# Varying a helical minibinder against a beta/gamma crystallin domain

A protein surface that mixes exposed aromatic rings and aliphatic side chains with threonines and acidic groups poses a chemical problem: a binder has to cover the nonpolar parts without leaving buried polar groups unpaired. Here, such a surface lay across the strands and loops of a Streptomyces killer toxin-like beta/gamma crystallin domain-containing protein from Actinomycetes, and the binder was a helical protein of 63 residues.

Target sequence: MATMFTLAAITAATLVTTASPAAATASGCTAARDIGLVCGEVIGSGLHISTATVTRTRPGWPVSGNVCDYQGLITVYNSSGSQIYQQRSPKHSGCTFYIGWFDFNVNRYFPNNSKISLSFYEYGVHQGTVSFKITT

Starting binder: MSRAEREEEAQEKLRALLRKMRKLKKKENERGYLTKKEKEEFERNVEEFYEIYEKSKDLFADQ

The two are predicted to dock like this:
């Protein structure tokens, strides 16, 4: 089950709450299929998602730290499990050392209890997916 | 510290390190190189990132 972060909860806590417009950030990492991690970061407010970033890291030991021919994918499902949004990054040709990523400009509202999934591929092979629930 | 607080702290640290690593990699891509100090900073960030992840991964099991 995706751990849900409510993106709207923060703004009432102080006279100047530290709950800025970027206050609602959900993030998490999972082990990649190969050595390293796939991590997601989602920035938004309430049901509005501004940006989402999927990042792949490799440690560079004991094997190569190269992240090559990679592509990110964002997919959003409504509460019934139906796909309602998807965006693929351009494919990154060649290799980058230690870290590869893509920043998705989402800038839209989603239904309550939607699930946002961020996936990373190398050479067309899925490395991992991290997911977050979108709630008020 | 509760489990939720430990998870949030760990996630915040990992997030900050990823942002630092992405910033340095972007600089390297644009400039074509990193200085010796910047390479050392990048390597320290990578090492610290995995150290924190390994110590904290049980907190993230139910993402």
């Amino acid at each position: 089950m995706a751990t849900m972060f409510t993106l709207a909860a923060i703004t009432a806590a102080t006279l100047v709450t530290t709950a800025s417009p970027a206050a609602a950030t959900a993030s998490g990492c999972t082990a990649a299929r190969d050595i390293g991690l796939v991590c997601g970061e989602v920035i938004g407010s309430g049901l509005h998602i501004s940006t989402a970033t999927v990042t792949r890291t490799r440690p560079g030991w004991p094997v190569s730290g190269n992240v090559c021919d990679y592509q990110g994918l964002i997919t959003v499902y409504n509460s019934s499990g139906s796909q309602i949004y998807q965006q693929r990054s351009p494919k990154h040709s060649g290799c980058t050392f230690y870290i590869g990523w893509f920043d998705f400009n989402v800038n839209r509202y989603f239904p309550n209890n939607s699930k946002i999934s961020l996936s990373f591929y190398e050479y067309g092979v899925h490395q991992g997916t991290v997911s977050f629930k979108i709630t008020t | 510290m509760s489990r939720a607080e430990r998870e949030e702290e760990a996630q915040e640290k990992l997030r900050a390190l990823l942002r630092k690593m992405r910033k340095l990699k972007k600089k390297e891509n644009e400039r074509g190189y990193l200085t010796k100090k910047e390479k050392e900073e990048f390597e320290r960030n990578v090492e610290e990132f995995y150290e924190i992840y390994e110590k904290s991964k049980d907190l993230f099991a139910d993402q």

Structures and outcomes alike were computed, so a prediction rather than an experiment decided how each variant ranked. Each variant was made from the best design so far and compared with it.

## K25R + E43I

Predicted affinity was lower with K25R + E43I than for the start. Arginine kept the lysine's hydrogen bond to the target's F97 backbone and its contact with W101, but no longer touched I99. Binder position 43 stayed against target Y98, while binder Y50 lost its hydrogen bonds to target T57. Either mutation could have been responsible.

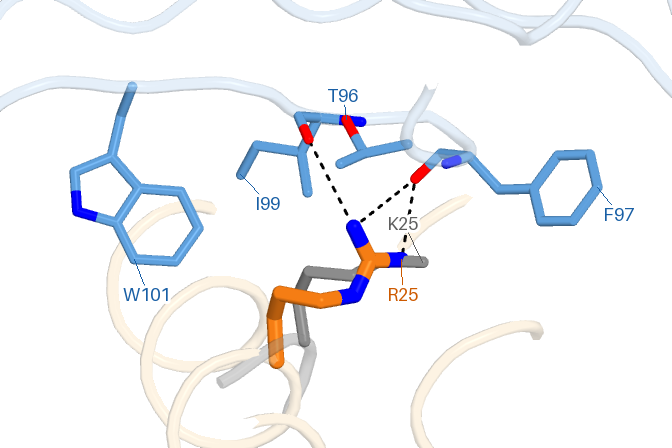
K25R beside target F97, I99 and W101, with the old side chain gray, the new one orange and target residues blue. Each close-up shows one of several predicted models, with close polar atoms joined by dashes; a bond that most other predictions lack is treated as absent in the text.

## Q11N + R19H + Y53L

Q11N + R19H + Y53L scored far below the start. Histidine, usually neutral, replaced the salt bridge from binder R19 to target E41 with a hydrogen bond. That may have been costly, although binder R15 formed its own salt bridge to E41. Binder L53 still met target L37, and position 11 stayed peripheral.

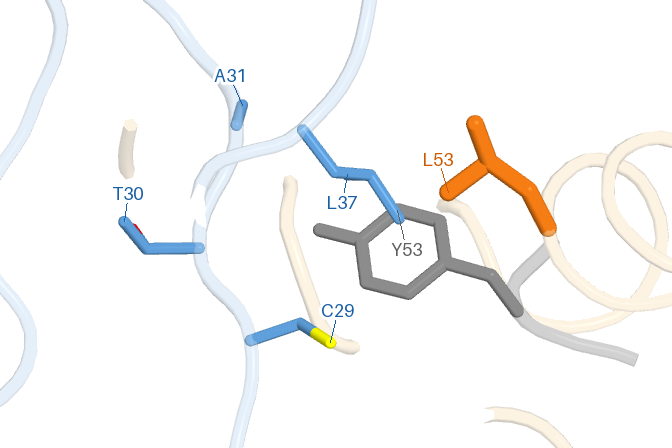
Y53L near target C29, T30, A31 and L37.

## M21R + D62H

M21R + D62H gave a poorer predicted binder. Methionine had rested against target I99; arginine kept that contact and added hydrogen bonds to the target backbone at R58 and Y98. However, the binder shifted, its K25 lost the bond to target F97, and its F42 left target I99. Position 62 only grazed the target. The new bonds apparently did not pay for the rearrangement.

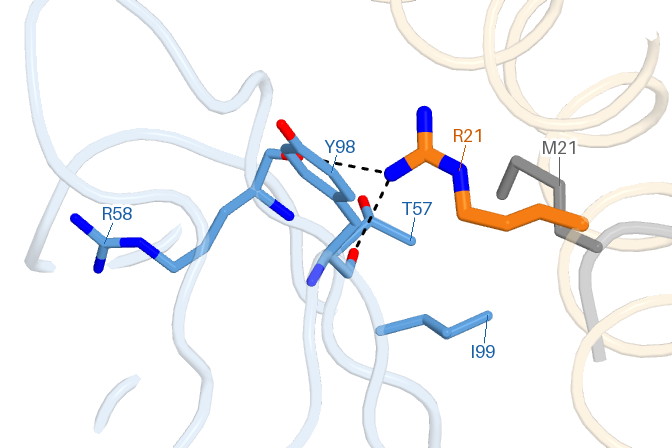
M21R with target T57, R58, Y98 and I99.

## M21Y + F49M

M21Y + F49M brought a large predicted loss. Binder M21 had covered target I99, and binder F49 had covered target L37 and T57. Reshaping both nonpolar contacts may have spoiled the fit, but the variant could not be placed reliably enough to tell.

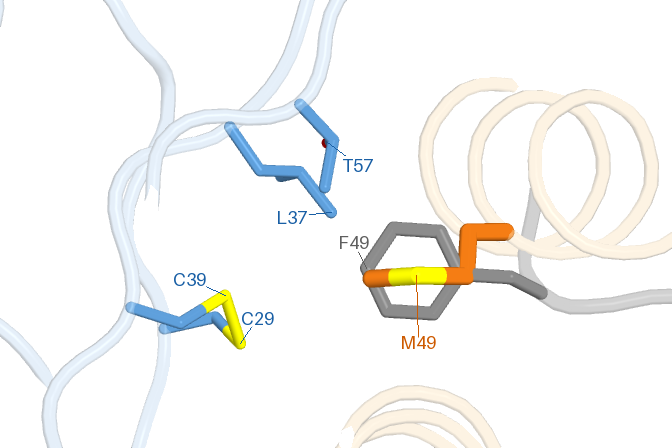
F49M with target C29, L37, C39 and T57.

## R22E + E43A + F49Y

R22E + E43A + F49Y was predicted to destabilize the complex severely. Binder R22 had formed a salt bridge with the target's E41, hydrogen-bonded to its T55 and lain against its I99 and W101. A glutamate there would plausibly repel E41. With no dependable model of this complex, that remained an inference, and the other two mutations also altered contact residues.

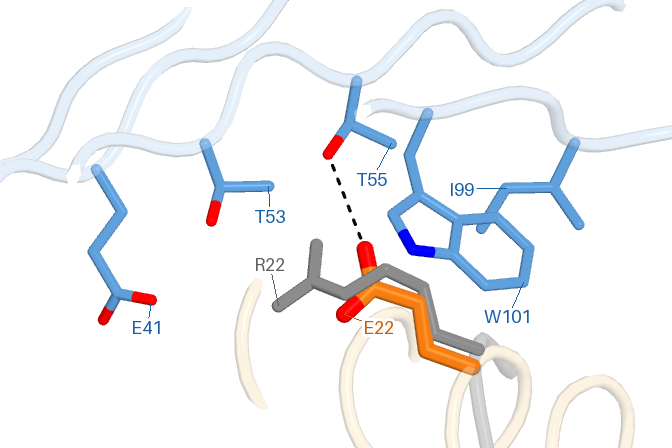
R22E among target E41, T55, I99 and W101.

## R22W + Q63K

With R22W + Q63K, predicted affinity was much lower. Tryptophan touched target T53 and W101 but gave up the salt bridge to E41 and the hydrogen bond to T55, and the binder moved. Since position 63 had little contact before or after, losing the arginine was the likelier cause.

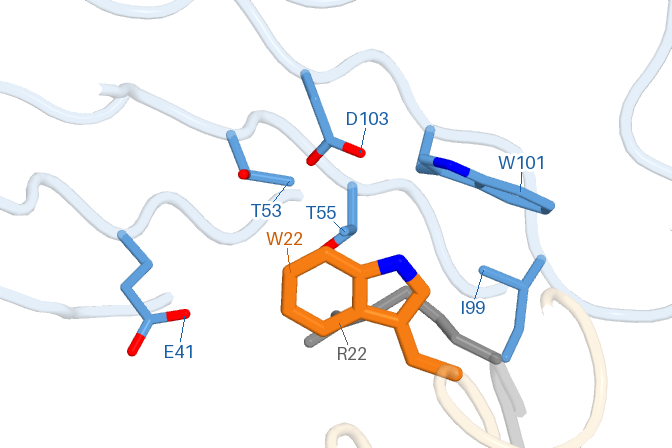
R22W near target E41, T53, T55 and W101.

## R15Y + L18Q + Y53Q

R15Y + L18Q + Y53Q was a far poorer predicted binder, leaving the start as the best design so far. The mutations replaced an arginine hydrogen-bonded to target S27, a leucine against target C39 and a tyrosine against target L37. The modelled arrangement was too uncertain to show which change mattered.

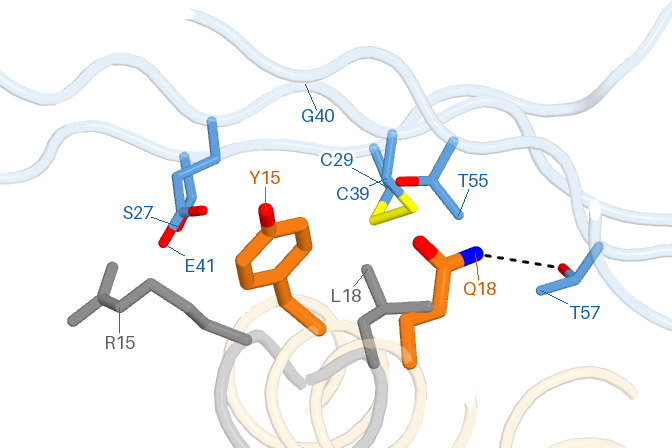
R15Y + L18Q with target S27, C29, C39 and E41.

## L18F + A61K

L18F + A61K scored above the start and became the best design so far. Where leucine had touched only target C39, the larger phenylalanine also reached L37 and T57. Binder Q11 and L14 gained contacts with target C29, although R15 and K25 each lost a hydrogen bond. Binder K61 made no lasting contact, so broader packing around F18 was the probable explanation.

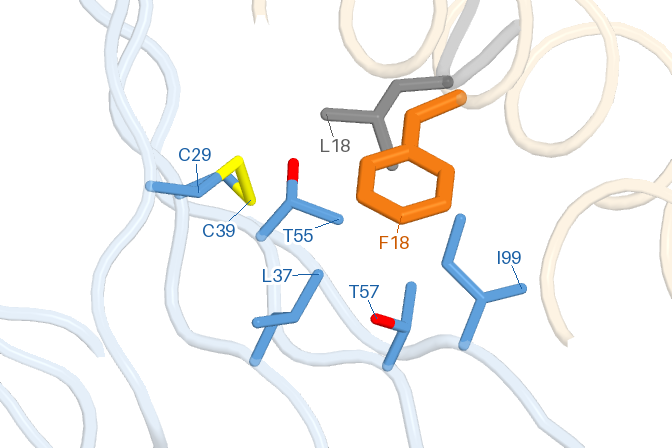
L18F beside target L37, C39 and T57.

## F18Q + K61L

F18Q + K61L produced a predicted loss. Glutamine touched target C39 and T55 and hydrogen-bonded to T57, but did not reach L37. Position 61 remained free of steady contact, which suggested that the ring's nonpolar coverage was worth more than the hydrogen bond in this background.

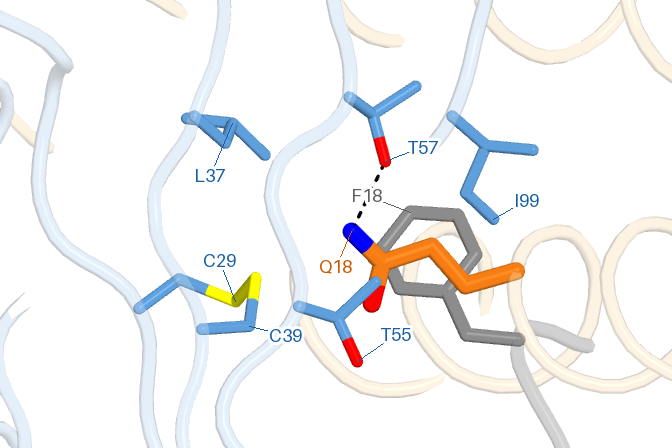
F18Q with target L37, C39, T55 and T57.

## R19L + Y50I + K61N

Predicted affinity fell sharply with R19L + Y50I + K61N. Leucine lost the salt bridge to target E41 and found no replacement contact. Binder Y50 had by now settled against target P59 and W61, and isoleucine kept only P59; binder N61 merely brushed target A31. As with R19H, a large loss accompanied removal of R19, though neither variant isolated it.

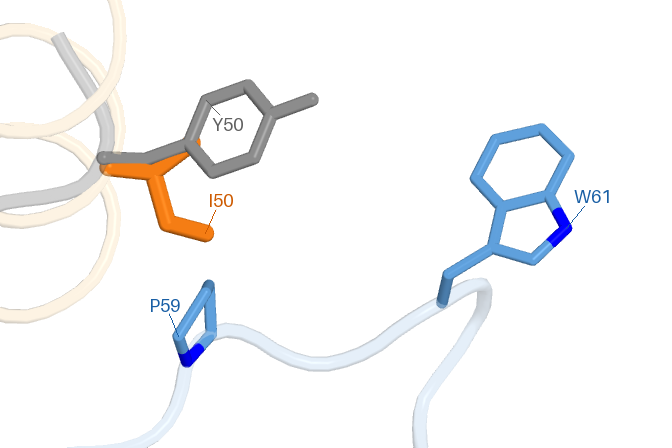
Y50I near target P59 and W61.

## F18Y + Y50D

F18Y + Y50D was a better predicted binder, and both mutations were carried forward. Binder Y18 kept target C39 while trading L37 and T57 for E41 and T55, a more polar setting that may have suited its hydroxyl. Binder D50 stayed by target P59 and formed hydrogen bonds with Y98 and the G60 backbone, as a carboxylate readily can. Binder K26 also gained a salt bridge to target D103. The credit could not be divided between the mutations.

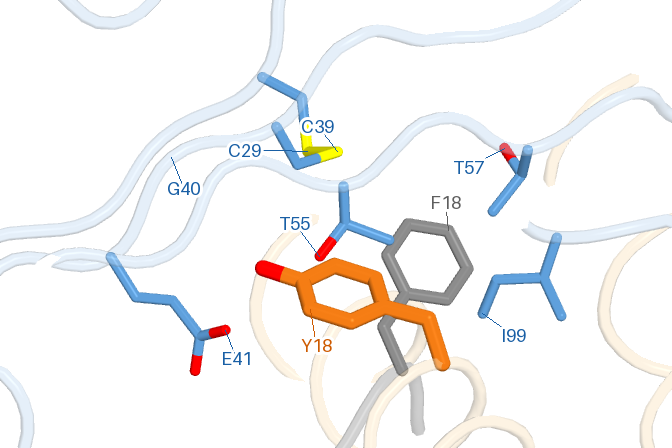
F18Y with target C39, E41, T55 and T57.

## E7K + R15L + Y18Q

E7K + R15L + Y18Q was predicted to stabilize the complex and became the best design so far. Binder position 15 exchanged a hydrogen bond with target S27 for leucine packing against C29, C39 and E41. Binder Q18 fitted among target C39, T55, T57 and I99, while K7 hardly reached the target.

Glutamine at position 18 had earlier appeared in losing variants. Leucine's cover of the nonpolar cysteines may have outweighed a cost, or glutamine may have suited its new neighbours better.

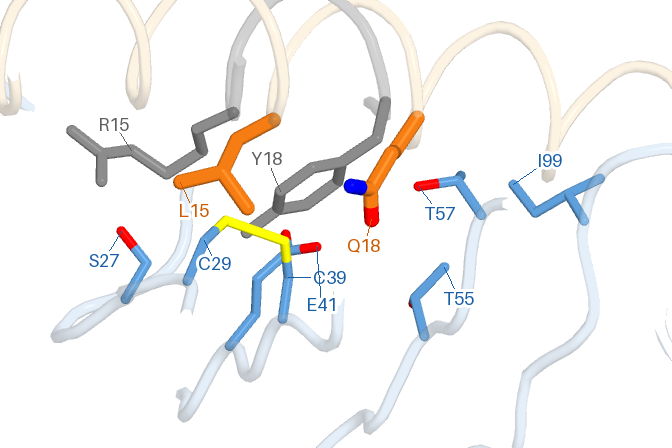
R15L + Y18Q with target S27, C29, C39, E41, T55 and T57.

## K7L + L14I + K26F

K7L + L14I + K26F left predicted affinity about the same and was not kept. Binder I14 made firmer contact with target L37, whereas F26 lost the salt bridge to target D103 and most of the contact with W101. Binder L7 had no steady partner. The effects may have cancelled, or each may have been small.

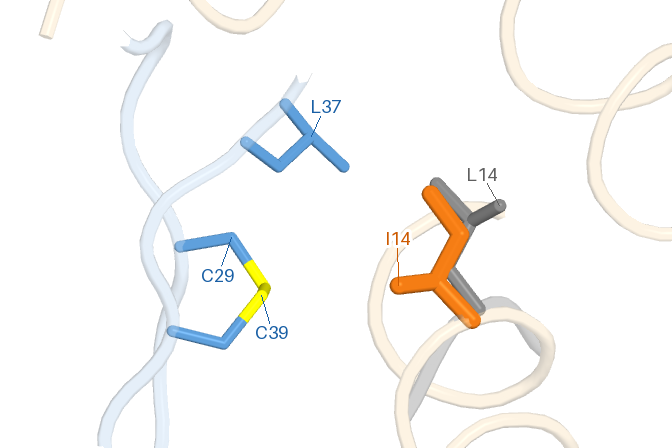
L14I near target C29, L37 and C39.

## E8M + V46F

E8M + V46F scored about level with the best design so far, which stayed in place. Phenylalanine preserved valine's packing and backbone hydrogen bond with target Y98 and also reached F97, while position 8 stayed off the interface. The added contact brought no evident benefit.

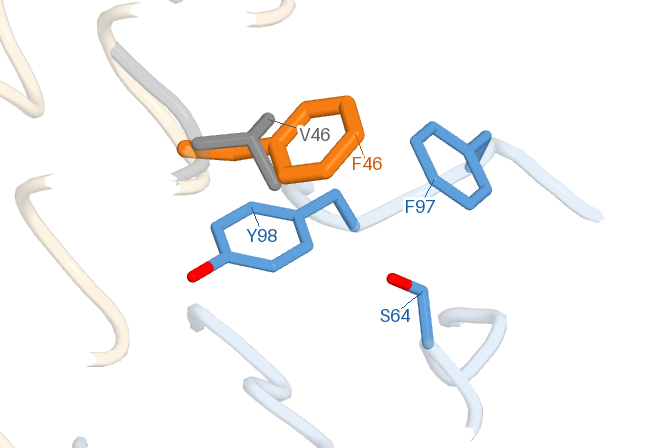
V46F beside target S64, F97 and Y98.

## N45Y + E47K

N45Y + E47K gave neither a clear predicted gain nor a loss and was set aside. Neither position held a steady contact with the target before or after, which probably explained the tolerance for even a charge reversal.

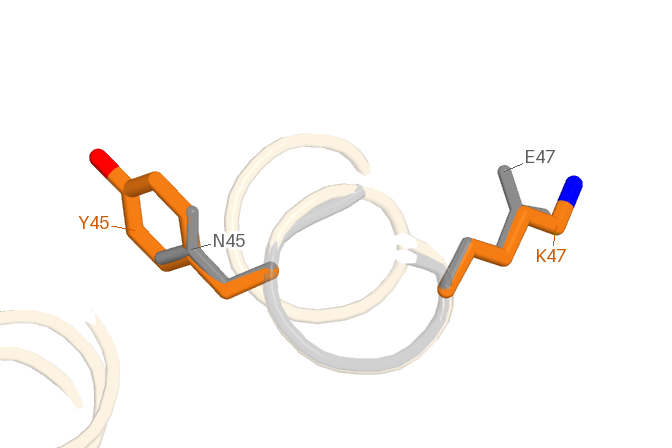
N45Y + E47K, with no target residue close enough to be drawn.

## A4M + D50N + K61Y

Predicted affinity was essentially unchanged by A4M + D50N + K61Y, so these mutations were not retained. Asparagine kept the hydrogen bond to target Y98 and also bonded to S64 and the G60 backbone, suggesting that position 50 did not need a negative charge. Binder Y61 leaned on target A31, and M4 stayed clear of the target.

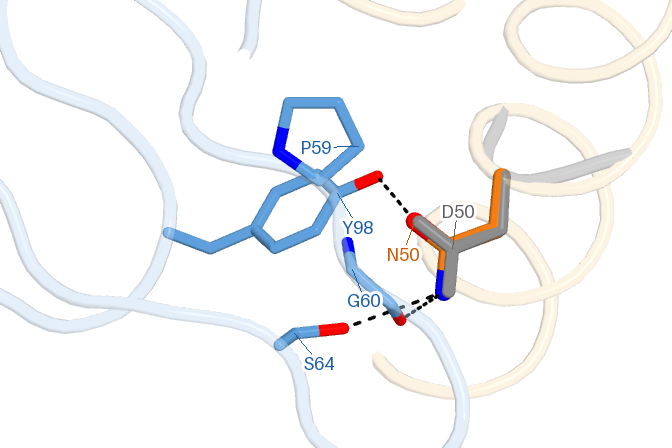
D50N with target P59, G60, S64 and Y98.

## What the predictions favored

The best design overall was the variant made with E7K + R15L + Y18Q. It differed from the start by E7K + R15L + L18Q + Y50D + A61K, had far higher predicted affinity, and had a confidently modelled interface.

Final binder: MSRAERKEEAQEKLLALQRKMRKLKKKENERGYLTKKEKEEFERNVEEFDEIYEKSKDLFKDQ

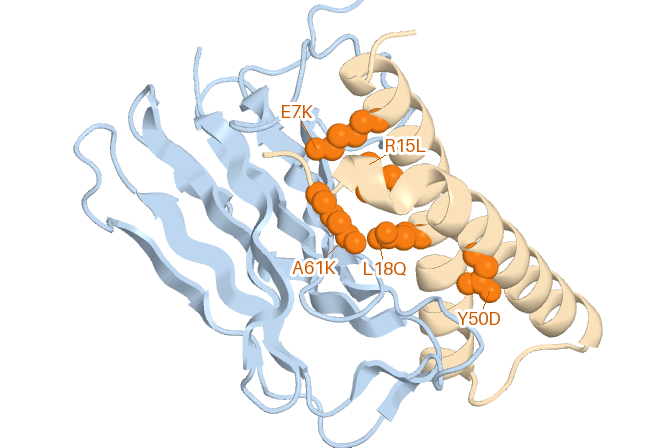
The final complex, with the target pale blue, the binder pale orange and side chains that differ from the start as orange spheres.

On the binder's first helix, the predictions favored arginines at 19 and 22, both paired with target E41, beside a leucine at 15 covering target C29 and C39. Position 18 accommodated an aromatic ring or glutamine, depending on the accompanying mutations. Binder M21, K25 and K26 supplied long side chains to lie against target Y98, I99 and W101.

On the second helix, the favored design spread aromatic F42, F49, Y53 and F60 over the target, notably its L37, P59, F97 and I99. It also placed a small hydrogen-bonding residue at 50 next to target Y98, where aspartate and asparagine appeared about equally suitable.

The changes most consistently disfavored were replacements of R19 or R22, and of M21 or F49, although all were tested alongside other mutations. Extra bulk at the rim and changes away from the interface offered little predicted benefit.